Sequence variants of a nanobody designed against an acyl dehydratase

The target was an acyl dehydratase from Alphaproteobacteria, possibly a single domain of the full protein. The binding site centred on a loop and strand near its N terminus and extended to further strands and a short stretch of helix.

Target sequence: MITFDDFRPGHIFGTAPVTLDDALFGKWTALFPDDAACAPDMPEGMIAVLVMNAYMELIAPRPPGNVHAGQTFALERLPKLGETVNTTITCTGKELRKGRRWLTLETRSHDDADNFLFSGEMRLIWAA

Starting nanobody (VHH) sequence: QVQLQESGGGLVQPGGSLRLSCAASGYTTGLLYDNWVRQAPGEGREWVSGILLFNGRTYYADSVKGRFTIARDNVKNTLYLLMDSLKSDDTAVYYCARRVLPKGSRYPTDYWGQGTQVTVSS

Predicted starting complex, target first:
């Protein structure tokens, strides 16, 4: 169980790969059919899928009741469908503020050739 | 395989200063995070300060902000902790640690030194 005390600013949690295969794209377009027209480019909205996948894999196990309080992205390039995207998570801040356990995680996503694609900032309130 | 050795601990009076050093030997490529962790007698470990090597960003625990400075000499492969305005509750064994995420790896590996004692008393 990862607790607030286990987070340390600057810590690297690892890298999680996701391949943008037909099954994943199909799940997305079942929810957002207009995004089928984005092919062969990954729809921009799927950035959130890749970031959440990395979070769920690398920041585990989690206590129940965590809050995803904010999210930003900075995009340089969208990958193509069929590519593998490698997302690295680093803790960039923690603060106990008025009884709430605030965390900031940075995600950085690269293709298999190590070219930068996009980054994200997750702001969380940690339950334990 | 990385090996870490701390030095520079000792006995100092309140308000005094010390510089801790951590010499690293062995080498690996990838994403590196160097940090200091301390442990007072009968207590758990407390993270103190860290530095991400690739961009030089530094981080500090609230308990040491404004008093401690982390720095790194890349030529000597040595990590430093400059400690000013020392207080009795800074008394602890200070450990150097390096977290490495090698290129192509999913999960990082941690390396730890053996620690150096810092004692702050009058």
């Amino acid at each position: 169980m990862i607790t607030f005390d286990d987070f340390r600013p600057g810590h690297i949690f690892g890298t999680a790969p996701v391949t943008l295969d037909d099954a994943l794209f199909g799940k997305w377009t079942a929810l957002f059919p207009d995004d089928a027209a984005c092919a062969p480019d990954m729809p921009e909205g799927m950035i959130a899928v890749l970031v959440m996948n990395a979070y769920m894999e690398l920041i585990a196990p989690r206590p129940p009741g965590n809050v995803h309080a904010g999210q930003t992205f900075a995009l340089e390039r969208l990958p193509k469908l069929g590519e593998t995207v490698n997302t690295t998570i680093t803790c960039t801040g923690k603060e106990l503020r008025k009884g709430r356990r605030w965390l900031t995680l940075e995600t950085r996503s690269h293709d298999d050739a190590d070219n930068f694609l996009f980054s994200g900032e997750m702001r969380l309130i940690w339950a334990a | 395989q990385v090996q870490l050795q701390e030095s520079g601990g000792g006995l100092v009076q309140p308000g005094g200063s010390l510089r801790l050093s951590c010499a690293a030997s062995g080498y690996t490529t990838g994403l590196l995070y160097d940090n200091w962790v301390r442990q007072a007698p009968g207590e758990g470990r407390e993270w103190v300060s860290g530095i991400l090597l690739f961009n030089g960003r530094t981080y500090y625990a609230d308990s040491v902000k404004g008093r401690f400075t982390i720095a790194r000499d890349n030529v000597k492969n040595t990590l430093y902790l400059l400690m000013d305005s020392l207080k009795s509750d800074d008394t602890a064994v200070y450990y150097c640690a390096r977290r490495v995420l090698p290129k192509g790896s999913r999960y990082p590996t941690d390396y730890w030194g053996q620690g150096t004692q810092v004692t702050v008393s009058s």

All structures and binding effects described here were predicted by computation, and none was measured experimentally. Residues are numbered sequentially along each chain rather than by an antibody scheme. Each step introduced mutations into the reference, meaning the best binder up to that point, and compared the variant with it. The starting nanobody was the first reference.

In step 1, the sequence containing N35T, R99L and P108Y was predicted to bind the target far more loosely. In the binder's CDR3, R99 had rested against target H11 and I12 and hydrogen-bonded to the I12 backbone, while P108 lay against target F13. N35 in CDR1 had no stable contact. The variant could not be placed reliably on the target. A leucine side chain cannot donate a hydrogen bond, which may have contributed, although the mutations were not tested separately.

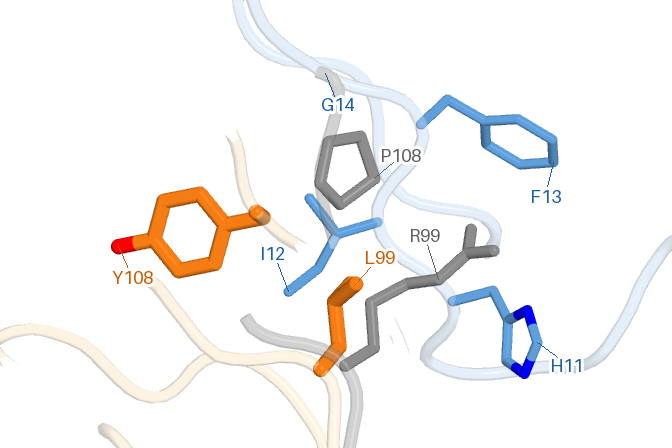
P108Y and R99L are overlaid on the reference pose near target H11, I12 and F13, with old side chains in gray, new ones in orange and target residues in blue. These views use one predicted model apiece and draw its polar contacts as dashes; a bond that most other predictions lack is treated as absent in the text.

In step 2, the Y33L/R106T variant had a much weaker predicted interface. Y33 in CDR1 had hydrogen-bonded to the backbone of target P9 and contacted G10 and I12. R106 in CDR3 had formed a backbone hydrogen bond with target T15, touched P17 and made a salt bridge with E57. No dependable binding mode emerged, possibly because both the tyrosine hydroxyl and the positive charge were removed.

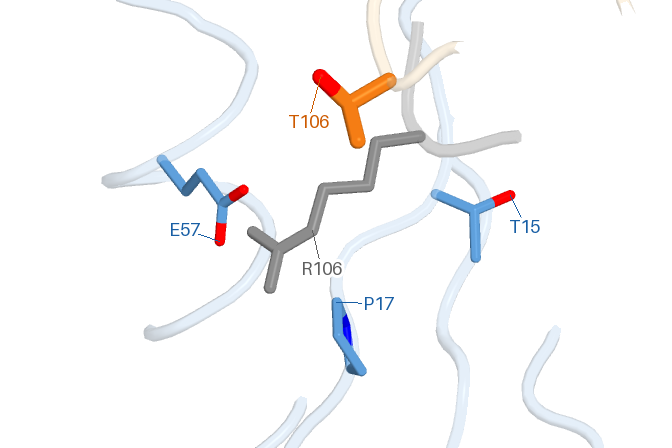
R106T is overlaid on the reference pose beside target T15, P17 and E57.

In step 3, association of the binder carrying S105D and P108L was computed to be strongly disfavored relative to the reference. In CDR3, S105 had only grazed target T15, whereas P108 had contacted target F13. The variant's position was uncertain, so its contacts offered no explanation. Replacing proline may have loosened the loop, and aspartate may have been unfavorable near the acidic target E57.

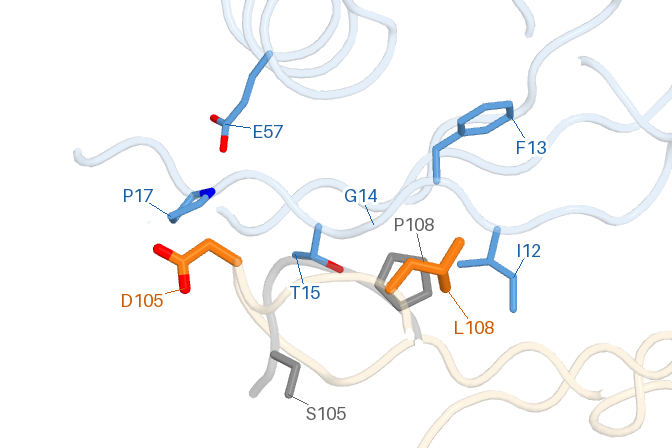
P108L and S105D are superimposed on the reference pose near target F13, T15 and E57.

In step 4, Y107F weakened predicted binding. Y107 in CDR3 had hydrogen-bonded to E57 and leaned on L58 in the target helix, but phenylalanine kept no consistent contact. Since only the hydroxyl was removed, that group probably helped hold the ring against the helix in this design.

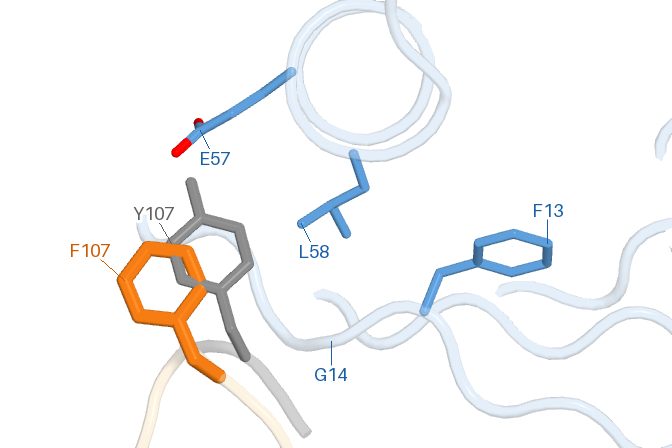
Y107F is shown with target F13, G14, E57 and L58.

In step 5, the complex with the binder bearing L52F, R106H and Y107R was expected to be far looser than the reference complex. L52 in CDR2 had sat against target G10 and I12, and both CDR3 residues had engaged target E57. Modelling gave no clear arrangement for the variant. Histidine, being mostly neutral, would be a poor substitute in the salt bridge, and phenylalanine might crowd the target loop.

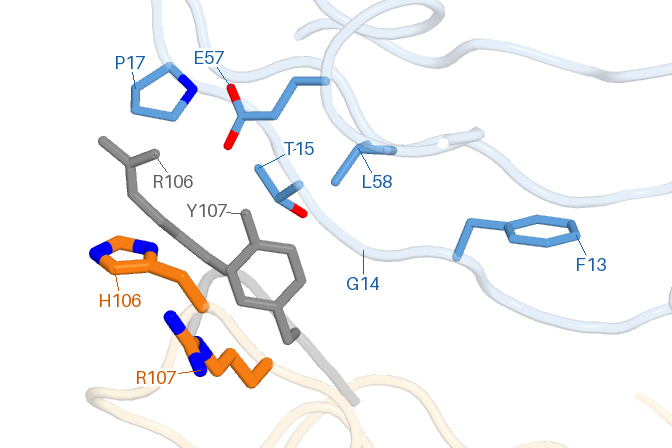
R106H and Y107R are overlaid on the reference pose near target T15, E57 and L58.

In step 6, the sequence containing Y33W, R106Y and P108W was modelled as binding much less tightly. Large aromatic rings replaced the binder's hydrogen-bond donor to target P9, its charged partner for target E57 and its compact contact with target F13. No reliable complex was obtained. Crowding and lost polar interactions were both plausible causes.

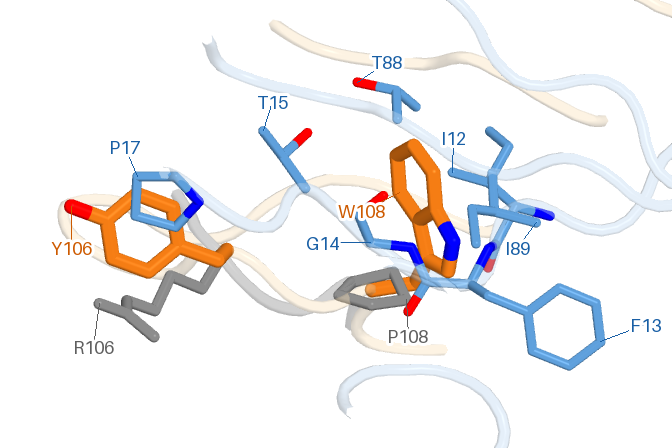
R106Y and P108W are superimposed on the reference pose near target F13, T15 and P17.

In step 7, the interface of the L32I/R99N/P108V variant was predicted to bind worse. I32 in CDR1 only brushed target I12, as leucine had. Binder N99 kept the arginine's contacts and added a hydrogen bond to target H11, and V108 reached target I12 as well as F13. However, binder Y107 lost its contacts with target E57 and L58, suggesting that a shift in CDR3 outweighed the local gains.

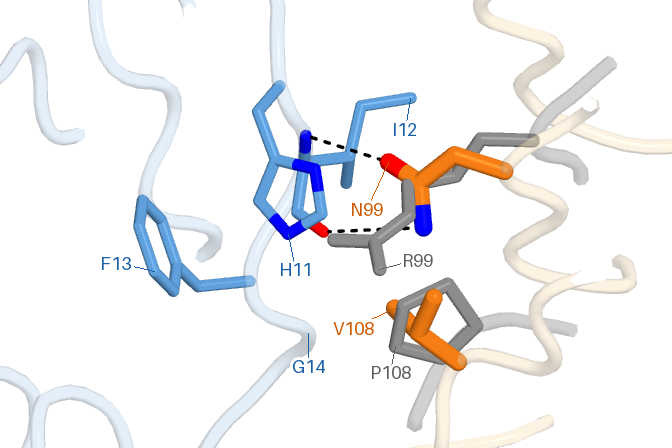
R99N and P108V are shown beside target H11, I12 and F13.

In step 8, the binder carrying L32E, Y33S and R99Q was favored over the reference in its predicted association. Binder S33 hydrogen-bonded to the target backbone at G10 instead of P9 and still contacted I12. Binder Q99 preserved the arginine's interactions and gained a hydrogen bond to target H11, consistent with an amide's ability to both donate and accept. Binder E32 remained at the fringe of target I12, and Y107 lost its hydrogen bond to target E57. A closer polar fit to the target loop may have helped, but this step isolated no single mutation. All three were carried into the new reference.

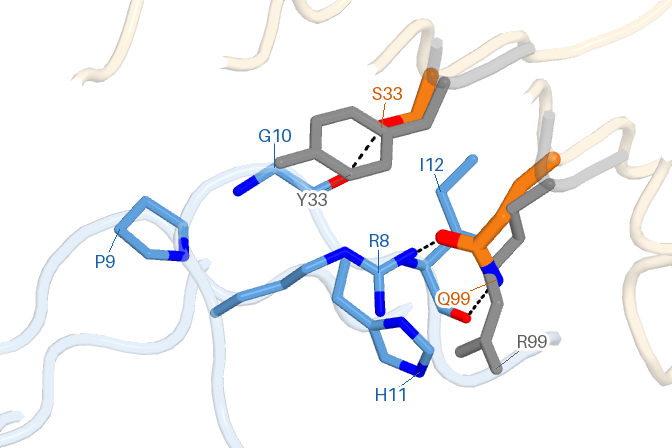
Y33S and R99Q are shown along target P9, G10, H11 and I12.

In step 9, Q99Y with L101W greatly weakened computed binding. L101 in CDR3 had lain against target I12 and G14, close to the hydrogen bonds made by binder Q99. The variant had no well-defined placement. This stretch of the target may have lacked room for two bulky rings, and tyrosine was unlikely to reproduce the amide's bonding.

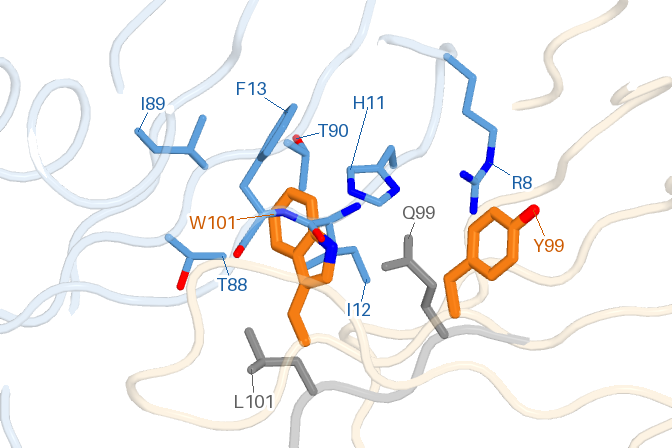
L101W and Q99Y are overlaid on the reference pose near target H11, I12, F13 and T88.

In step 10, the binder bearing N55H and Q99N was predicted to form a looser complex than the reference. H55 in CDR2 hydrogen-bonded to target E106, which asparagine had scarcely reached, and binder P108 settled against target F13. Binder N99 retained the bond to the target I12 backbone but not the one to H11, and binder K103 lost its salt bridge with target D114. The shorter amide may have fitted less well here, although it had reached target H11 in step 7.

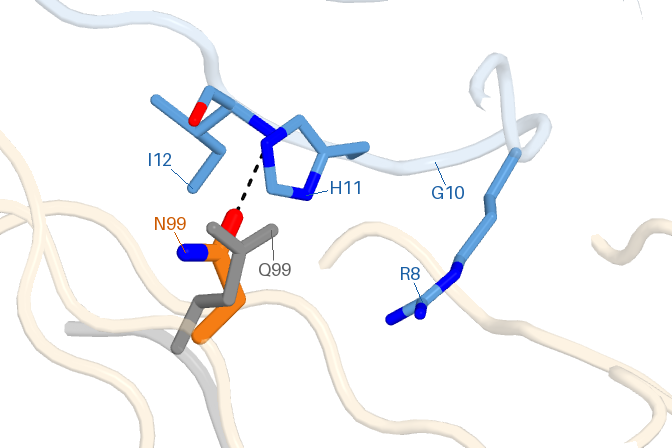
Q99N is shown with target G10, H11 and I12.

In step 11, the sequence containing E32D and P108R was expected to bind far more loosely. Both original residues had made only marginal contact, E32 with target I12 and P108 with target I12, F13 and G14. The variant could not be positioned with confidence, and the contacts did not explain the loss. A long, flexible arginine in place of proline may have altered the shape of CDR3.

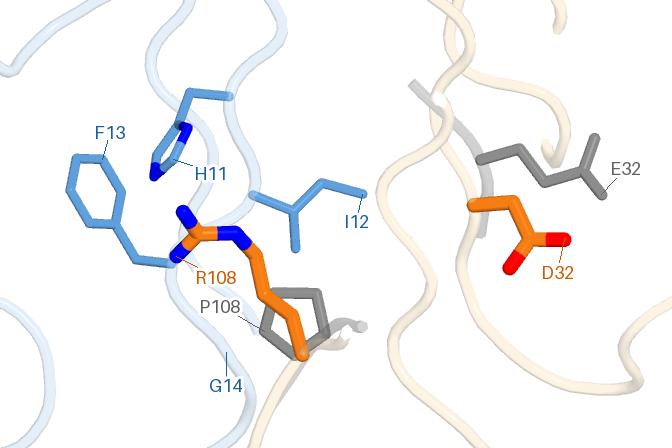
P108R and E32D are shown near target I12, F13 and G14.

In step 12, the Y59E/Q99T variant had an interface computed to bind much worse. Y59 in CDR2 had covered target P9, G10 and T92, an uncharged patch probably better suited to a ring than to a carboxylate. Threonine was perhaps too short to bridge target H11 and I12 as glutamine had. With no trustworthy model of the complex, either mutation could have been responsible.

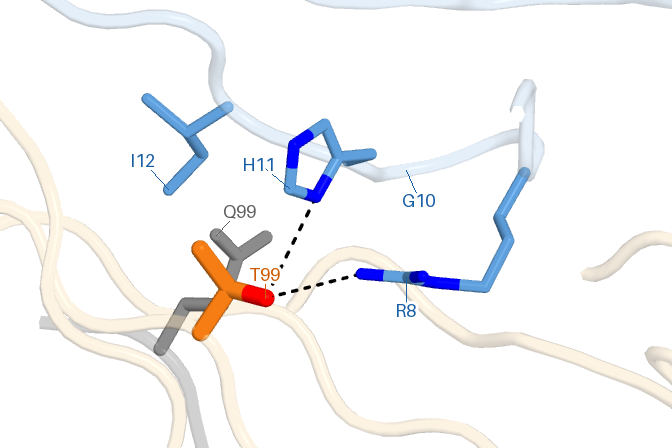
Q99T is shown beside target G10, H11 and I12.

In step 13, predicted association of the binder carrying E32L was strongly disfavored relative to the reference. Restoring the starting leucine was enough to leave the binding mode unresolved. Glutamate therefore mattered in this background, although its glancing contact with target I12 did not show why. An indirect effect on CDR1 conformation was one possibility.

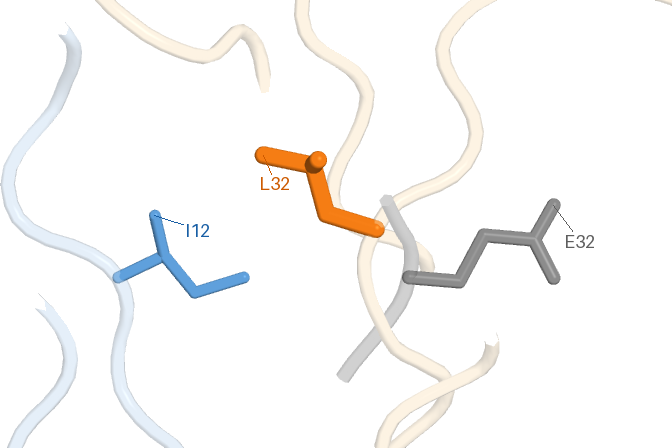
E32L is shown next to target I12.

In step 14, F54Y improved predicted binding. F54 in CDR2 had rested on target R108. Tyrosine kept that contact and also touched and hydrogen-bonded to target T90 and E106, so its hydroxyl appeared well matched to these polar strand residues. Elsewhere, binder L31, L52 and K103 gained contacts with target T88, G10 and D114, respectively. This variant became the reference.

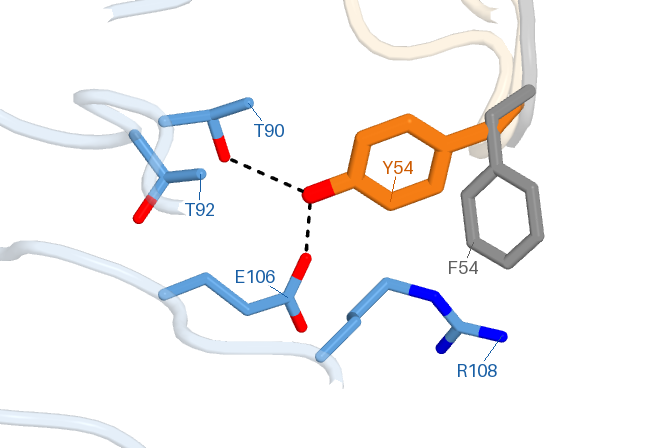
F54Y is shown with target T90, T92, E106 and R108.

In step 15, the complex with the binder bearing T29S, S33K and N55D was modelled as looser than the reference complex. Position 29 in CDR1 had no lasting contact before or after, and D55 lost the asparagine's faint contacts with target T92 and E106. Binder K33 lay against target G10 and I12, with its hydrogen bond moved from the G10 backbone to that of P9. Binder R57 gained a salt bridge with target E106, L31 moved from target T88 to I12, and L52 lifted off target G10 and T90. The long lysine may have displaced binder L52, but it was not tested alone.

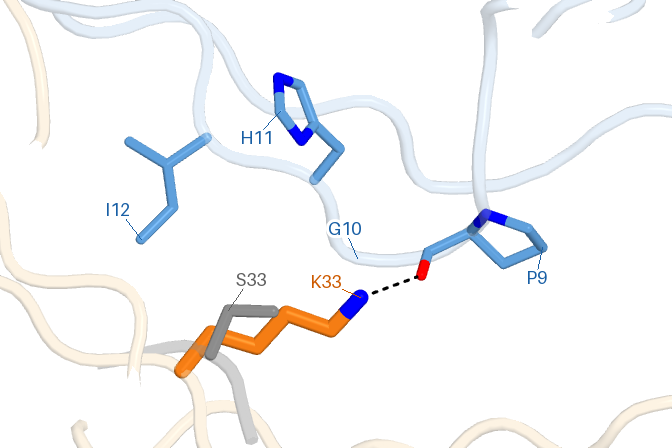
S33K is shown along target P9, G10, H11 and I12.

In step 16, the sequence containing S105V and R106K was predicted to bind more tightly. Binder V105, like serine, only skimmed target T15. Binder K106 preserved the backbone hydrogen bond with target T15 and the salt bridge with E57, while exchanging contact with P17 for packing against E57 and L58. Lysine may have fitted the helix better while supplying the same charge, though valine could also have influenced the loop. Both mutations were retained.

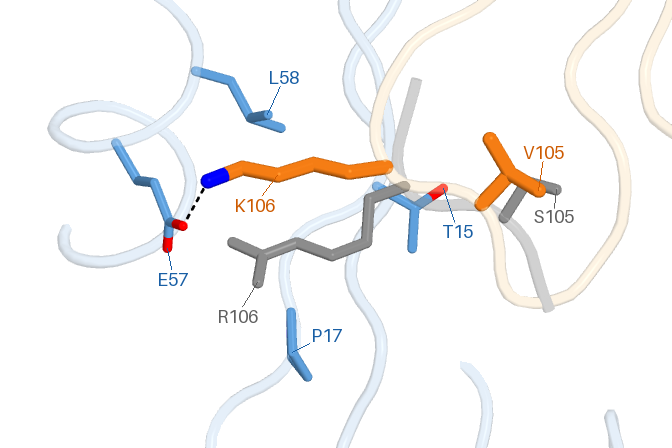
R106K and S105V are shown near target T15, P17, E57 and L58.

The best design overall was that of step 16, which combined L32E, Y33S, F54Y, R99Q, S105V and R106K and was predicted to bind far better than the starting nanobody.

Final sequence: QVQLQESGGGLVQPGGSLRLSCAASGYTTGLESDNWVRQAPGEGREWVSGILLYNGRTYYADSVKGRFTIARDNVKNTLYLLMDSLKSDDTAVYYCARQVLPKGVKYPTDYWGQGTQVTVSS

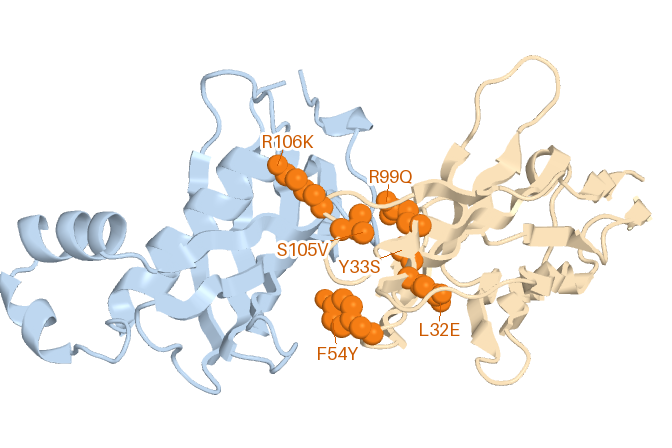
The whole final complex is shown with the target in pale blue, the binder in pale orange and side chains that differ from the start as orange spheres.

Overall, the predictions favored a binder that surrounded target I12 with modest side chains (L31, S33, L52, L101 and P108) and hydrogen-bonded to the same loop. The preferred bonding partners were a small hydroxyl at binder position 33, for the target G10 backbone, and glutamine at 99, for target H11 and the I12 backbone, accompanied by glutamate at 32 despite its minimal contact. The binder's aromatic W47 and Y59 covered the region around target P9. On the flanks, the predictions favored tyrosine at 54 for target E106 and R108, supported by a salt bridge from binder R57, and a positive side chain at 106 for target E57. They disfavored variants that removed this charge, replaced binder P108 or Y59, or introduced larger aromatic residues at 33, 52, 99 or 101, although each of those changes was examined only alongside other mutations.